A tryptophan, with the largest ring system a side chain can offer, sits on a strand of our target, an SCP domain-containing protein from Caryophyllales. Against this protein we follow a 64-residue minibinder through successive rounds of mutation. A script picks the mutations and applies them to the best design so far, called the parent sequence. All structures here are computed, and every effect on binding is an estimate that no experiment has checked.

The target sequence: MASSKAKTITFSLLLVAAFATTISYASESRTYNAYTPSSSSSNYHPYYYFGGGATGSDKAAFMQVHNDARAAVGLPPFTWDDRLASFAQSWANQRIKDCRLVHSDGPYGENLFWGSGGYSAAFATKTWVEERRYYDLYTNSCANGMDCGHYTQIVWRKSTRLGCARVTCYNGAVFVTCNYDPPGNYIGTRPY

The starting binder: MKKIIKKAIRLIKKEKDKKKAFDIFQETLNELHEKGARIVFSLSHNIVSAKYLISVLKEIEKKL

The two are predicted to dock like this:
Amino acid sequence: MASSKAKTITFSLLLVAAFATTISYASESRTYNAYTPSSSSSNYHPYYYFGGGATGSDKAAFMQVHNDARAAVGLPPFTWDDRLASFAQSWANQRIKDCRLVHSDGPYGENLFWGSGGYSAAFATKTWVEERRYYDLYTNSCANGMDCGHYTQIVWRKSTRLGCARVTCYNGAVFVTCNYDPPGNYIGTRPY
Amino acid sequence: MKKIIKKAIRLIKKEKDKKKAFDIFQETLNELHEKGARIVFSLSHNIVSAKYLISVLKEIEKKL
């Protein structure tokens, strides 16, 4: 009895992990940025980096995966912005009870991730970056009805600041939100 | 787990309110999680169509 259940669980986990990657890239529509133009002067704050150790920290993982993707296409790195991170943390905290993928009403670009297990900040960000496999810069389009909007926000040249949060919800699932300022993904505009 | 997915697809097909359709989808993912599935889903800044949600559920069903 136990061995058959163990086999089923192991097989399902492997298949679902493959699904997780595929599901992250299944989309027919471009993601619209809810941003309305506004002055950035009211949002100015000193940047803060975790000094000394990126190992195991969510901030370091978010920054490394984002900035590796930007470097791969010749863009300057994001700077971590504590106001964006606090906004992300506040929004993520509101999701702990229901763990629903709901965009905030903030003035920032926003990428969301939900995972049915203990997914890392690095893993969540990598699922967004892997959309590049379906993105064609020349046509500024996403192949096969996929959603490339997470990737295009990550490589949005005019976005310069990043702030993210990851929470474990009451049901054990993980919710991740990253905010970008200035927001990207304007319709009809190439990210770089 | 396939019965859960098939029920969700039928409910989403009938639902005209995009917010309610997404609620059905998210409840379905949470139910699959509780039954041991490992699923990830990401949303860039937008409201998604019922057609997209159904396509995702069909891909999950195919892999189960």

The starting binder, our first parent sequence, cannot be placed on the target with any confidence.

Round 1. Swap in F22K and the design ends up a weaker predicted binder than the parent sequence. An aromatic ring in the binder's second helix becomes a flexible, positively charged side chain. That could cost some hydrophobic packing, but neither version has a reliable pose, so there are no contacts to confirm it. F22 stays.

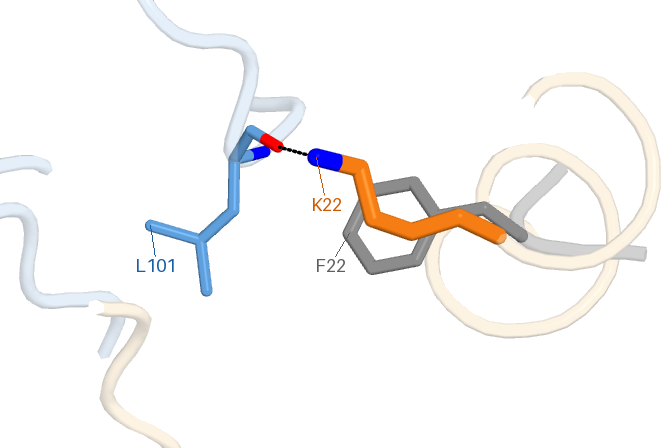
The binder's F22K mutation near target L101, with the old side chain in gray, the new one in orange and target residues in blue. Each close-up shows one of several predicted models, with close polar atoms joined by dashes; a bond that most other predictions lack is treated as absent in the text.

Round 2. So, N46D+Y52F versus the parent sequence: they are predicted to bind about the same. One mutation adds a negative charge to a binder loop, and the other removes a hydroxyl from a ring in the third helix. The placement remains uncertain, and neither is kept.

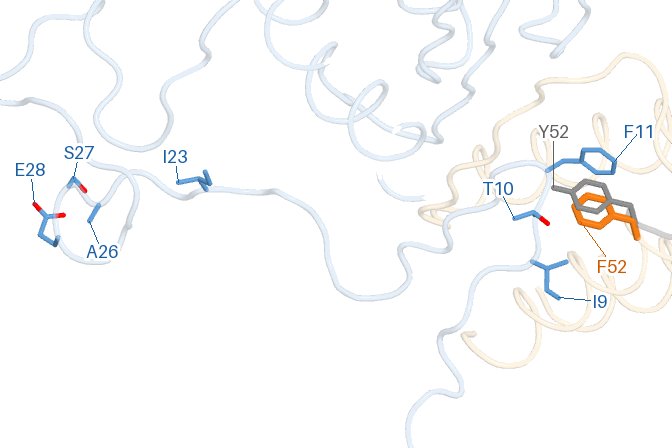
Binder mutation Y52F, shown with target residues including I9, F11, I23 and E28.

Round 3. Predicted binding after G36Y+I60M is worse than that of the parent sequence. A loop glycine in the binder gains a bulky ring, while a branched isoleucine in the third helix becomes a more flexible methionine. Glycine allows turns that other residues find awkward, but with no dependable contacts and both changes made together, the cause stays open. Both are dropped.

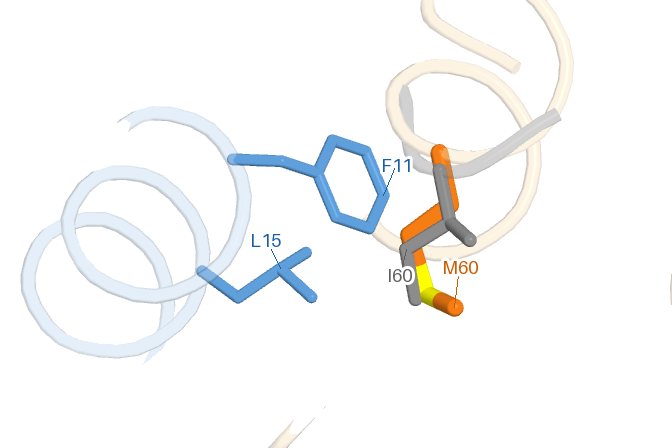
Binder mutation I60M with target F11 and L15, the old binder overlaid on the new pose.

Round 4. It seems from the modeling that the I39N variant binds the target less strongly than the parent sequence. This binder loop position trades a hydrocarbon side chain for a polar amide. It may prefer something nonpolar, though neither version docks clearly enough to show why. The parent sequence is unchanged.

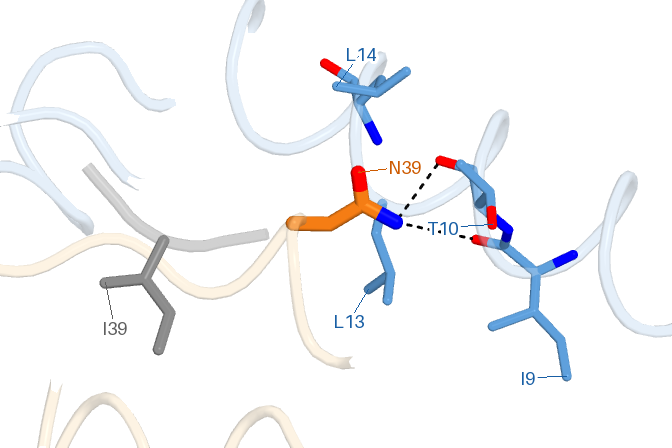
Binder mutation I39N with target I9, T10, L13 and L14, the old binder overlaid on the new pose.

Round 5. Put in L29E+H33K and the binder comes out weaker in the prediction. Both mutations place charges on its second helix, replacing a hydrophobic leucine and a histidine ring. Charges are costly to bury without a partner, but that is only a possible explanation while the poses are unresolved. The pair is discarded.

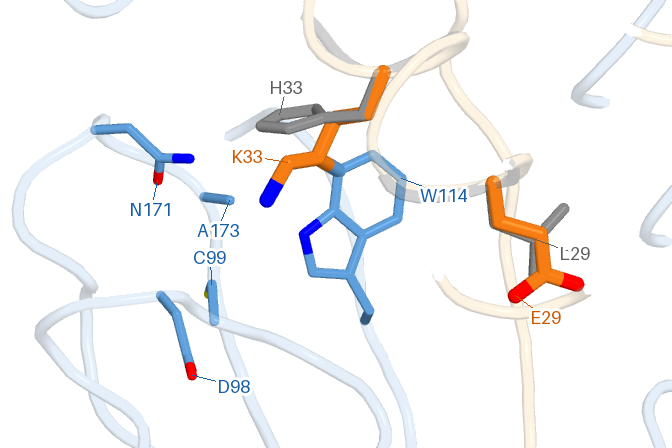
Binder mutations L29E+H33K with target D98, C99, W114, N171 and A173, the old binder overlaid on the new pose.

Round 6. Now F41R+S44D versus the parent sequence: the variant is expected to bind more weakly. A phenylalanine on the binder's strand becomes a positive arginine, and a serine in the following loop becomes a negative aspartate. There is no trustworthy interface before or after to explain the loss, and neither mutation goes forward.

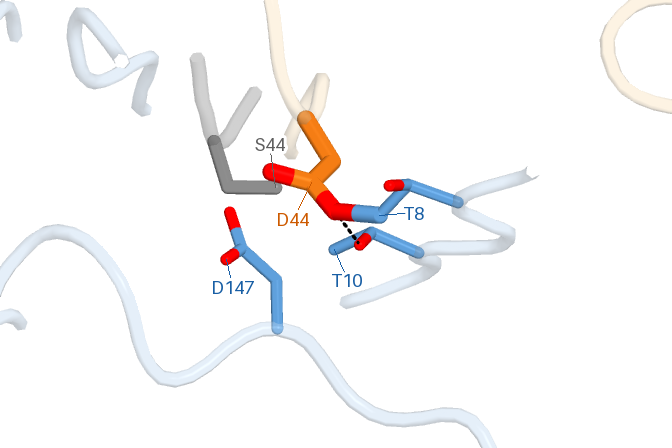
Binder mutation S44D with target T8, T10 and D147, the old binder overlaid on the new pose.

Round 7. Computed binding after N30Y is on par with that of the parent sequence. A large aromatic side chain replaces a small amide on the binder's second helix, yet the extra surface does not settle the binder in any one place. N30 stays.

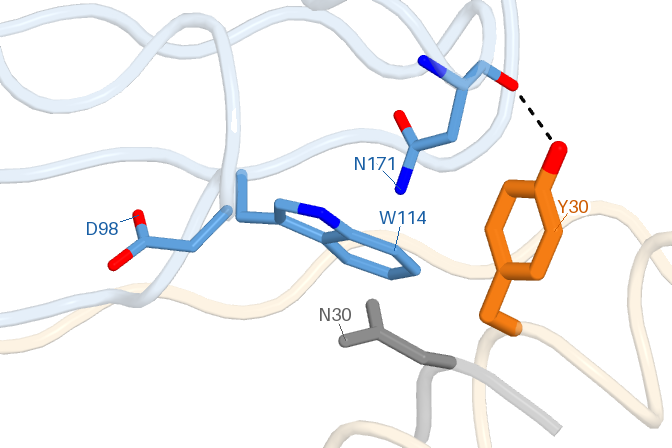
Binder mutation N30Y with target D98, W114 and N171.

Round 8. The E27K variant seems, as modeled, to bind about as strongly as the parent sequence. This reverses a charge on the binder's second helix. With the pose still in doubt, the tie says little about which charge suits the position, and we continue from the starting binder.

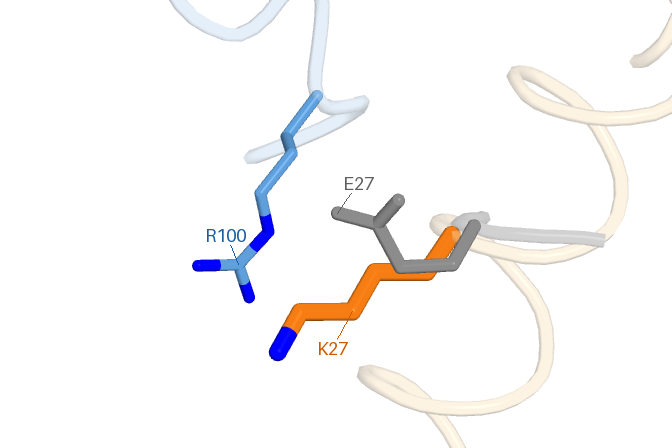
Binder mutation E27K with target R100.

Round 9. Swap in I39V and the design ends up a stronger predicted binder, now with a pose clear enough to read. The binder's V39 rests against the target's tryptophan, W114. Its backbone also hydrogen bonds with target S116, including a backbone-to-backbone link.

Valine is just one carbon smaller than isoleucine and keeps the same branching next to the backbone. A reasonable inference is that the smaller group fits beside W114 while letting the two backbones meet. Since asparagine fared poorly here in round 4, the position appears to want a side chain that is both compact and nonpolar. The I39V variant becomes the parent sequence.

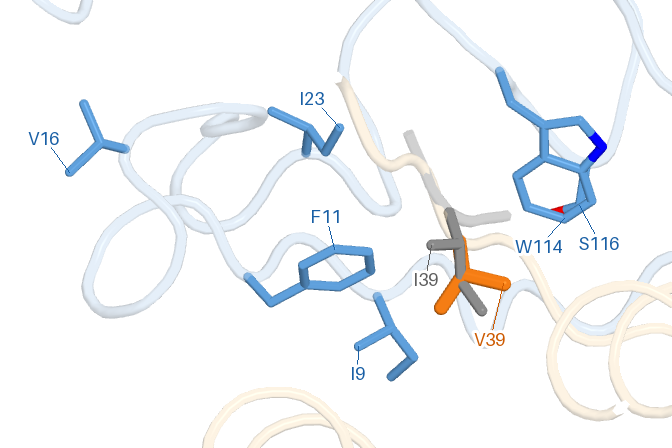
Binder mutation I39V, shown with target residues including I9, F11, W114 and S116.

Round 10. So, V39I+H45S versus the parent sequence: the variant is predicted to bind more weakly. In the parent sequence, binder V39 engages target W114 and S116, while the binder's loop residue H45 only grazes target H103 and N185. The variant has no well-defined placement. Undoing round 9 is the natural suspect, although this pair cannot tell us what H45S does alone. Both mutations are dropped.

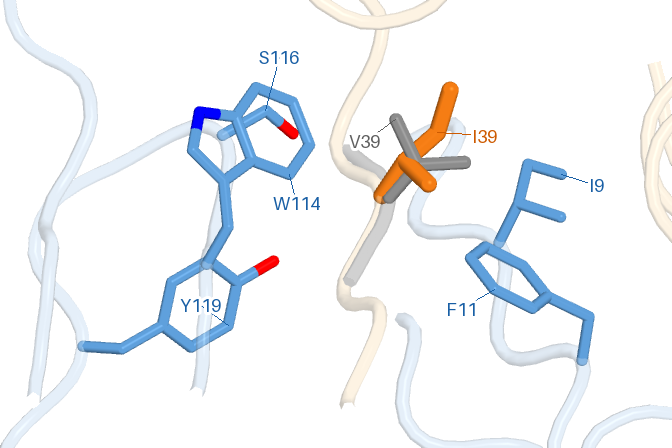
Binder mutation V39I with target residues including W114, S116 and Y119, the variant overlaid on the earlier design's pose.

Round 11. Predicted binding after S44D is far worse than that of the parent sequence. The binder's loop residue S44 hydrogen bonds to target D147, nestles against target G149 and H150, and makes a backbone hydrogen bond to that histidine. With aspartate there, the binder can no longer be placed reliably.

This time the mutation stands alone, so the loss belongs to it. Serine's small hydroxyl can donate a hydrogen bond to a carboxylate. Aspartate is larger, normally cannot donate one, and would probably be repelled by D147. S44 stays.

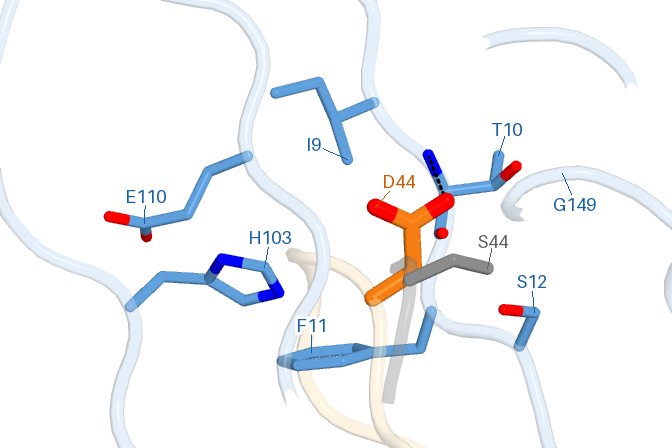
Binder mutation S44D, shown with target residues including H103, E110 and G149.

Round 12. It seems that V39I+V56I binds less strongly than the parent sequence, going by the prediction. Before the change, binder V39 lies against target W114, and V56 in the binder's third helix lies against target F11. Each gains a carbon, and the pose becomes uncertain. The effect of V56I is not isolated, but every design so far with isoleucine at position 39 has lacked a clear pose. Both valines are retained.

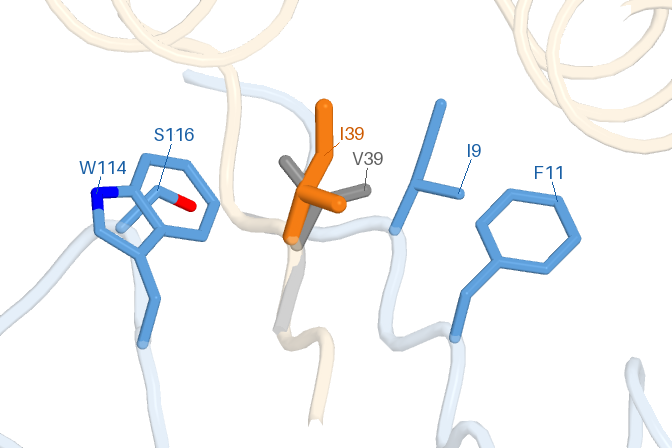
Binder mutation V39I with target I9, F11, W114 and S116.

Round 13. Bring in N30D+E59K and the binder ends up stronger in the prediction. On its second helix, N30 had only brushed target D98, W114 and N171, whereas D30 forms a salt bridge with target R100. On its third helix, E59 had leaned on target L14, and K59 leans on the neighboring L13.

The pose moves as well. Binder I60 gains packing against target L15, binder D23 gives up its own salt bridge to R100, and binder H33 loses its contacts with target G172 and A173. The target's arginine has therefore changed partners. An acid at position 30 may meet it in a more favorable arrangement, something the neutral tyrosine of round 7 could not offer, but the gain cannot be assigned to either mutation alone. Both join the parent sequence.

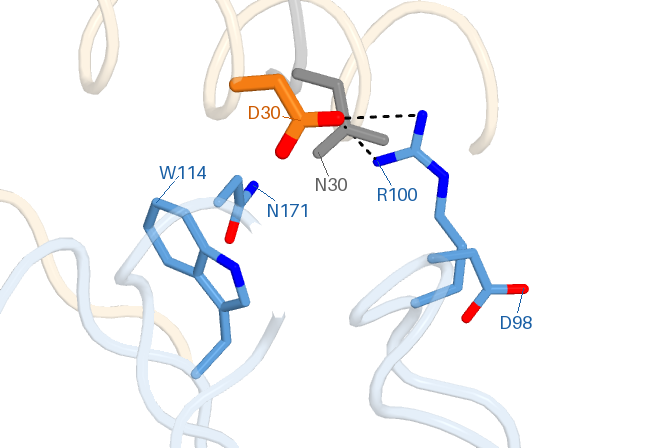
Binder mutation N30D with target D98, R100, W114 and N171.

Round 14. Next, K18E+H45S+I47P versus the parent sequence: the variant is predicted to bind far more tightly. Binder H45 had been lying against A6, K7 and T8 near the target's N terminus, with a hydrogen bond to the K7 backbone. The smaller S45 hydrogen bonds to target N185 instead. The binder repositions again, so that its Y52 settles against target M146 and D147 while its I60 leaves target L15.

Binder positions 18, in the second helix, and 47, in a loop, have no persistent target contact before or after. Proline might stiffen the loop, and the charge reversal might affect the helix or longer-range electrostatics. H45S was also part of the losing pair in round 10, so it is no guarantee of improvement. The credit goes to the three together, and all are carried forward.

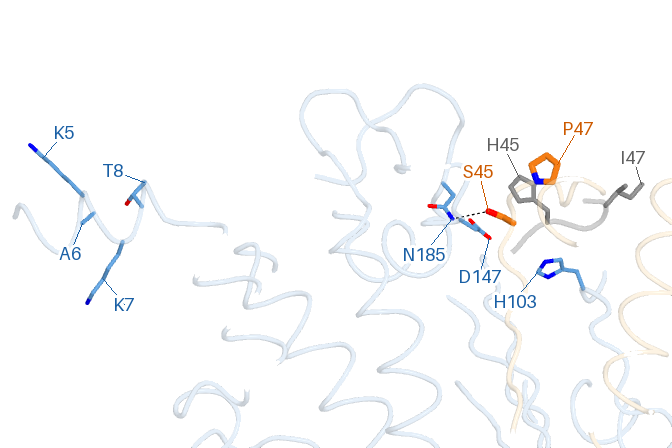
Binder mutations H45S+I47P, shown with target residues including K7, H103, D147 and N185.

Round 15. Modeled binding after F22L+R38P+F41R is far worse than that of the parent sequence. Binder F22 had only light contact with target L101, while R38, in a binder loop, lay against target Y119. F41, on the binder's strand, pressed against L101 and paired its backbone with that of target W114. The variant has no convincing pose.

Arginine at position 41 would put a charge against a hydrophobic leucine, and F41R appeared in the losing pair of round 6 too. Proline at position 38 could also distort the approach to the strand. These effects cannot be separated, and all three mutations are discarded.

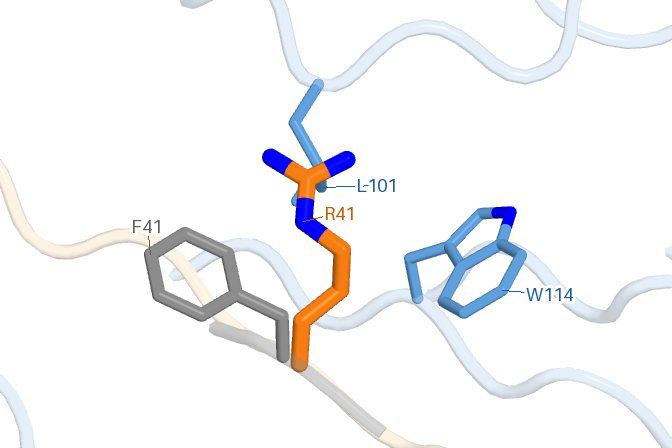
Binder mutation F41R with target L101 and W114, the variant overlaid on the earlier design's pose.

Round 16. It seems from the computation that L29T binds much less strongly than the parent sequence. L29 reaches from the binder's second helix to target W114, and with threonine in its place the docking becomes unreliable. Threonine is shorter, partly polar and less comfortable in a helix, so it plausibly covers the tryptophan poorly, unsettles the helix, or both. L29 stays.

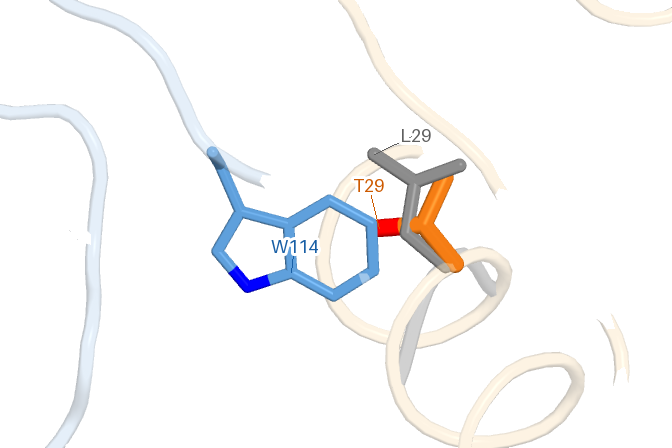
Binder mutation L29T with target W114, the variant overlaid on the earlier design's pose.

The best design overall is the one from round 14. It carries K18E+N30D+I39V+H45S+I47P+E59K, has a confidently modeled interface, and is predicted to bind far better than the starting binder.

Its sequence: MKKIIKKAIRLIKKEKDEKKAFDIFQETLDELHEKGARVVFSLSSNPVSAKYLISVLKKIEKKL

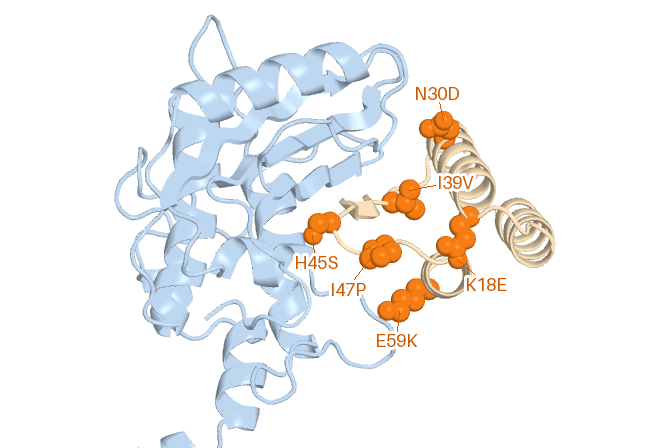
The whole final complex, with the target in pale blue, the binder in pale orange and the side chains that differ from the start as orange spheres.

What does this target want from a binder? The predictions favor nonpolar packing around its W114, supplied by a leucine at binder position 29 and a compact valine at 39, with binder H33 alongside. They also favor a binder strand that pairs with the target's backbone: F41 bonds to target W114 and L43 to target L112, while V39 extends the pairing to target S116. Hydrophobic side chains accompany those bonds, with binder V40 against target F113 and Y119, and binder F41 and L43 against target L101.

Around that core, the favored design has well-matched polar groups. Small hydroxyls at binder S42, S44 and S45 reach target W128, D147 and N185 respectively. Binder N46 also bonds to D147, and the ring of binder Y52 covers target M146 and D147. An acid at binder position 30 meets target R100, with binder Q26 resting against the same arginine.

The clearest evidence comes from single mutations, where the predictions argue against threonine at binder position 29, isoleucine or asparagine at 39, and aspartate at 44. Arginine at 41 and proline at 38 look risky too, though they were only tried in combination. Above all, the predictions favor keeping the side chains at 29 and 39 hydrophobic and closely fitted to the tryptophan, and giving target D147 a small, uncharged hydrogen bond donor.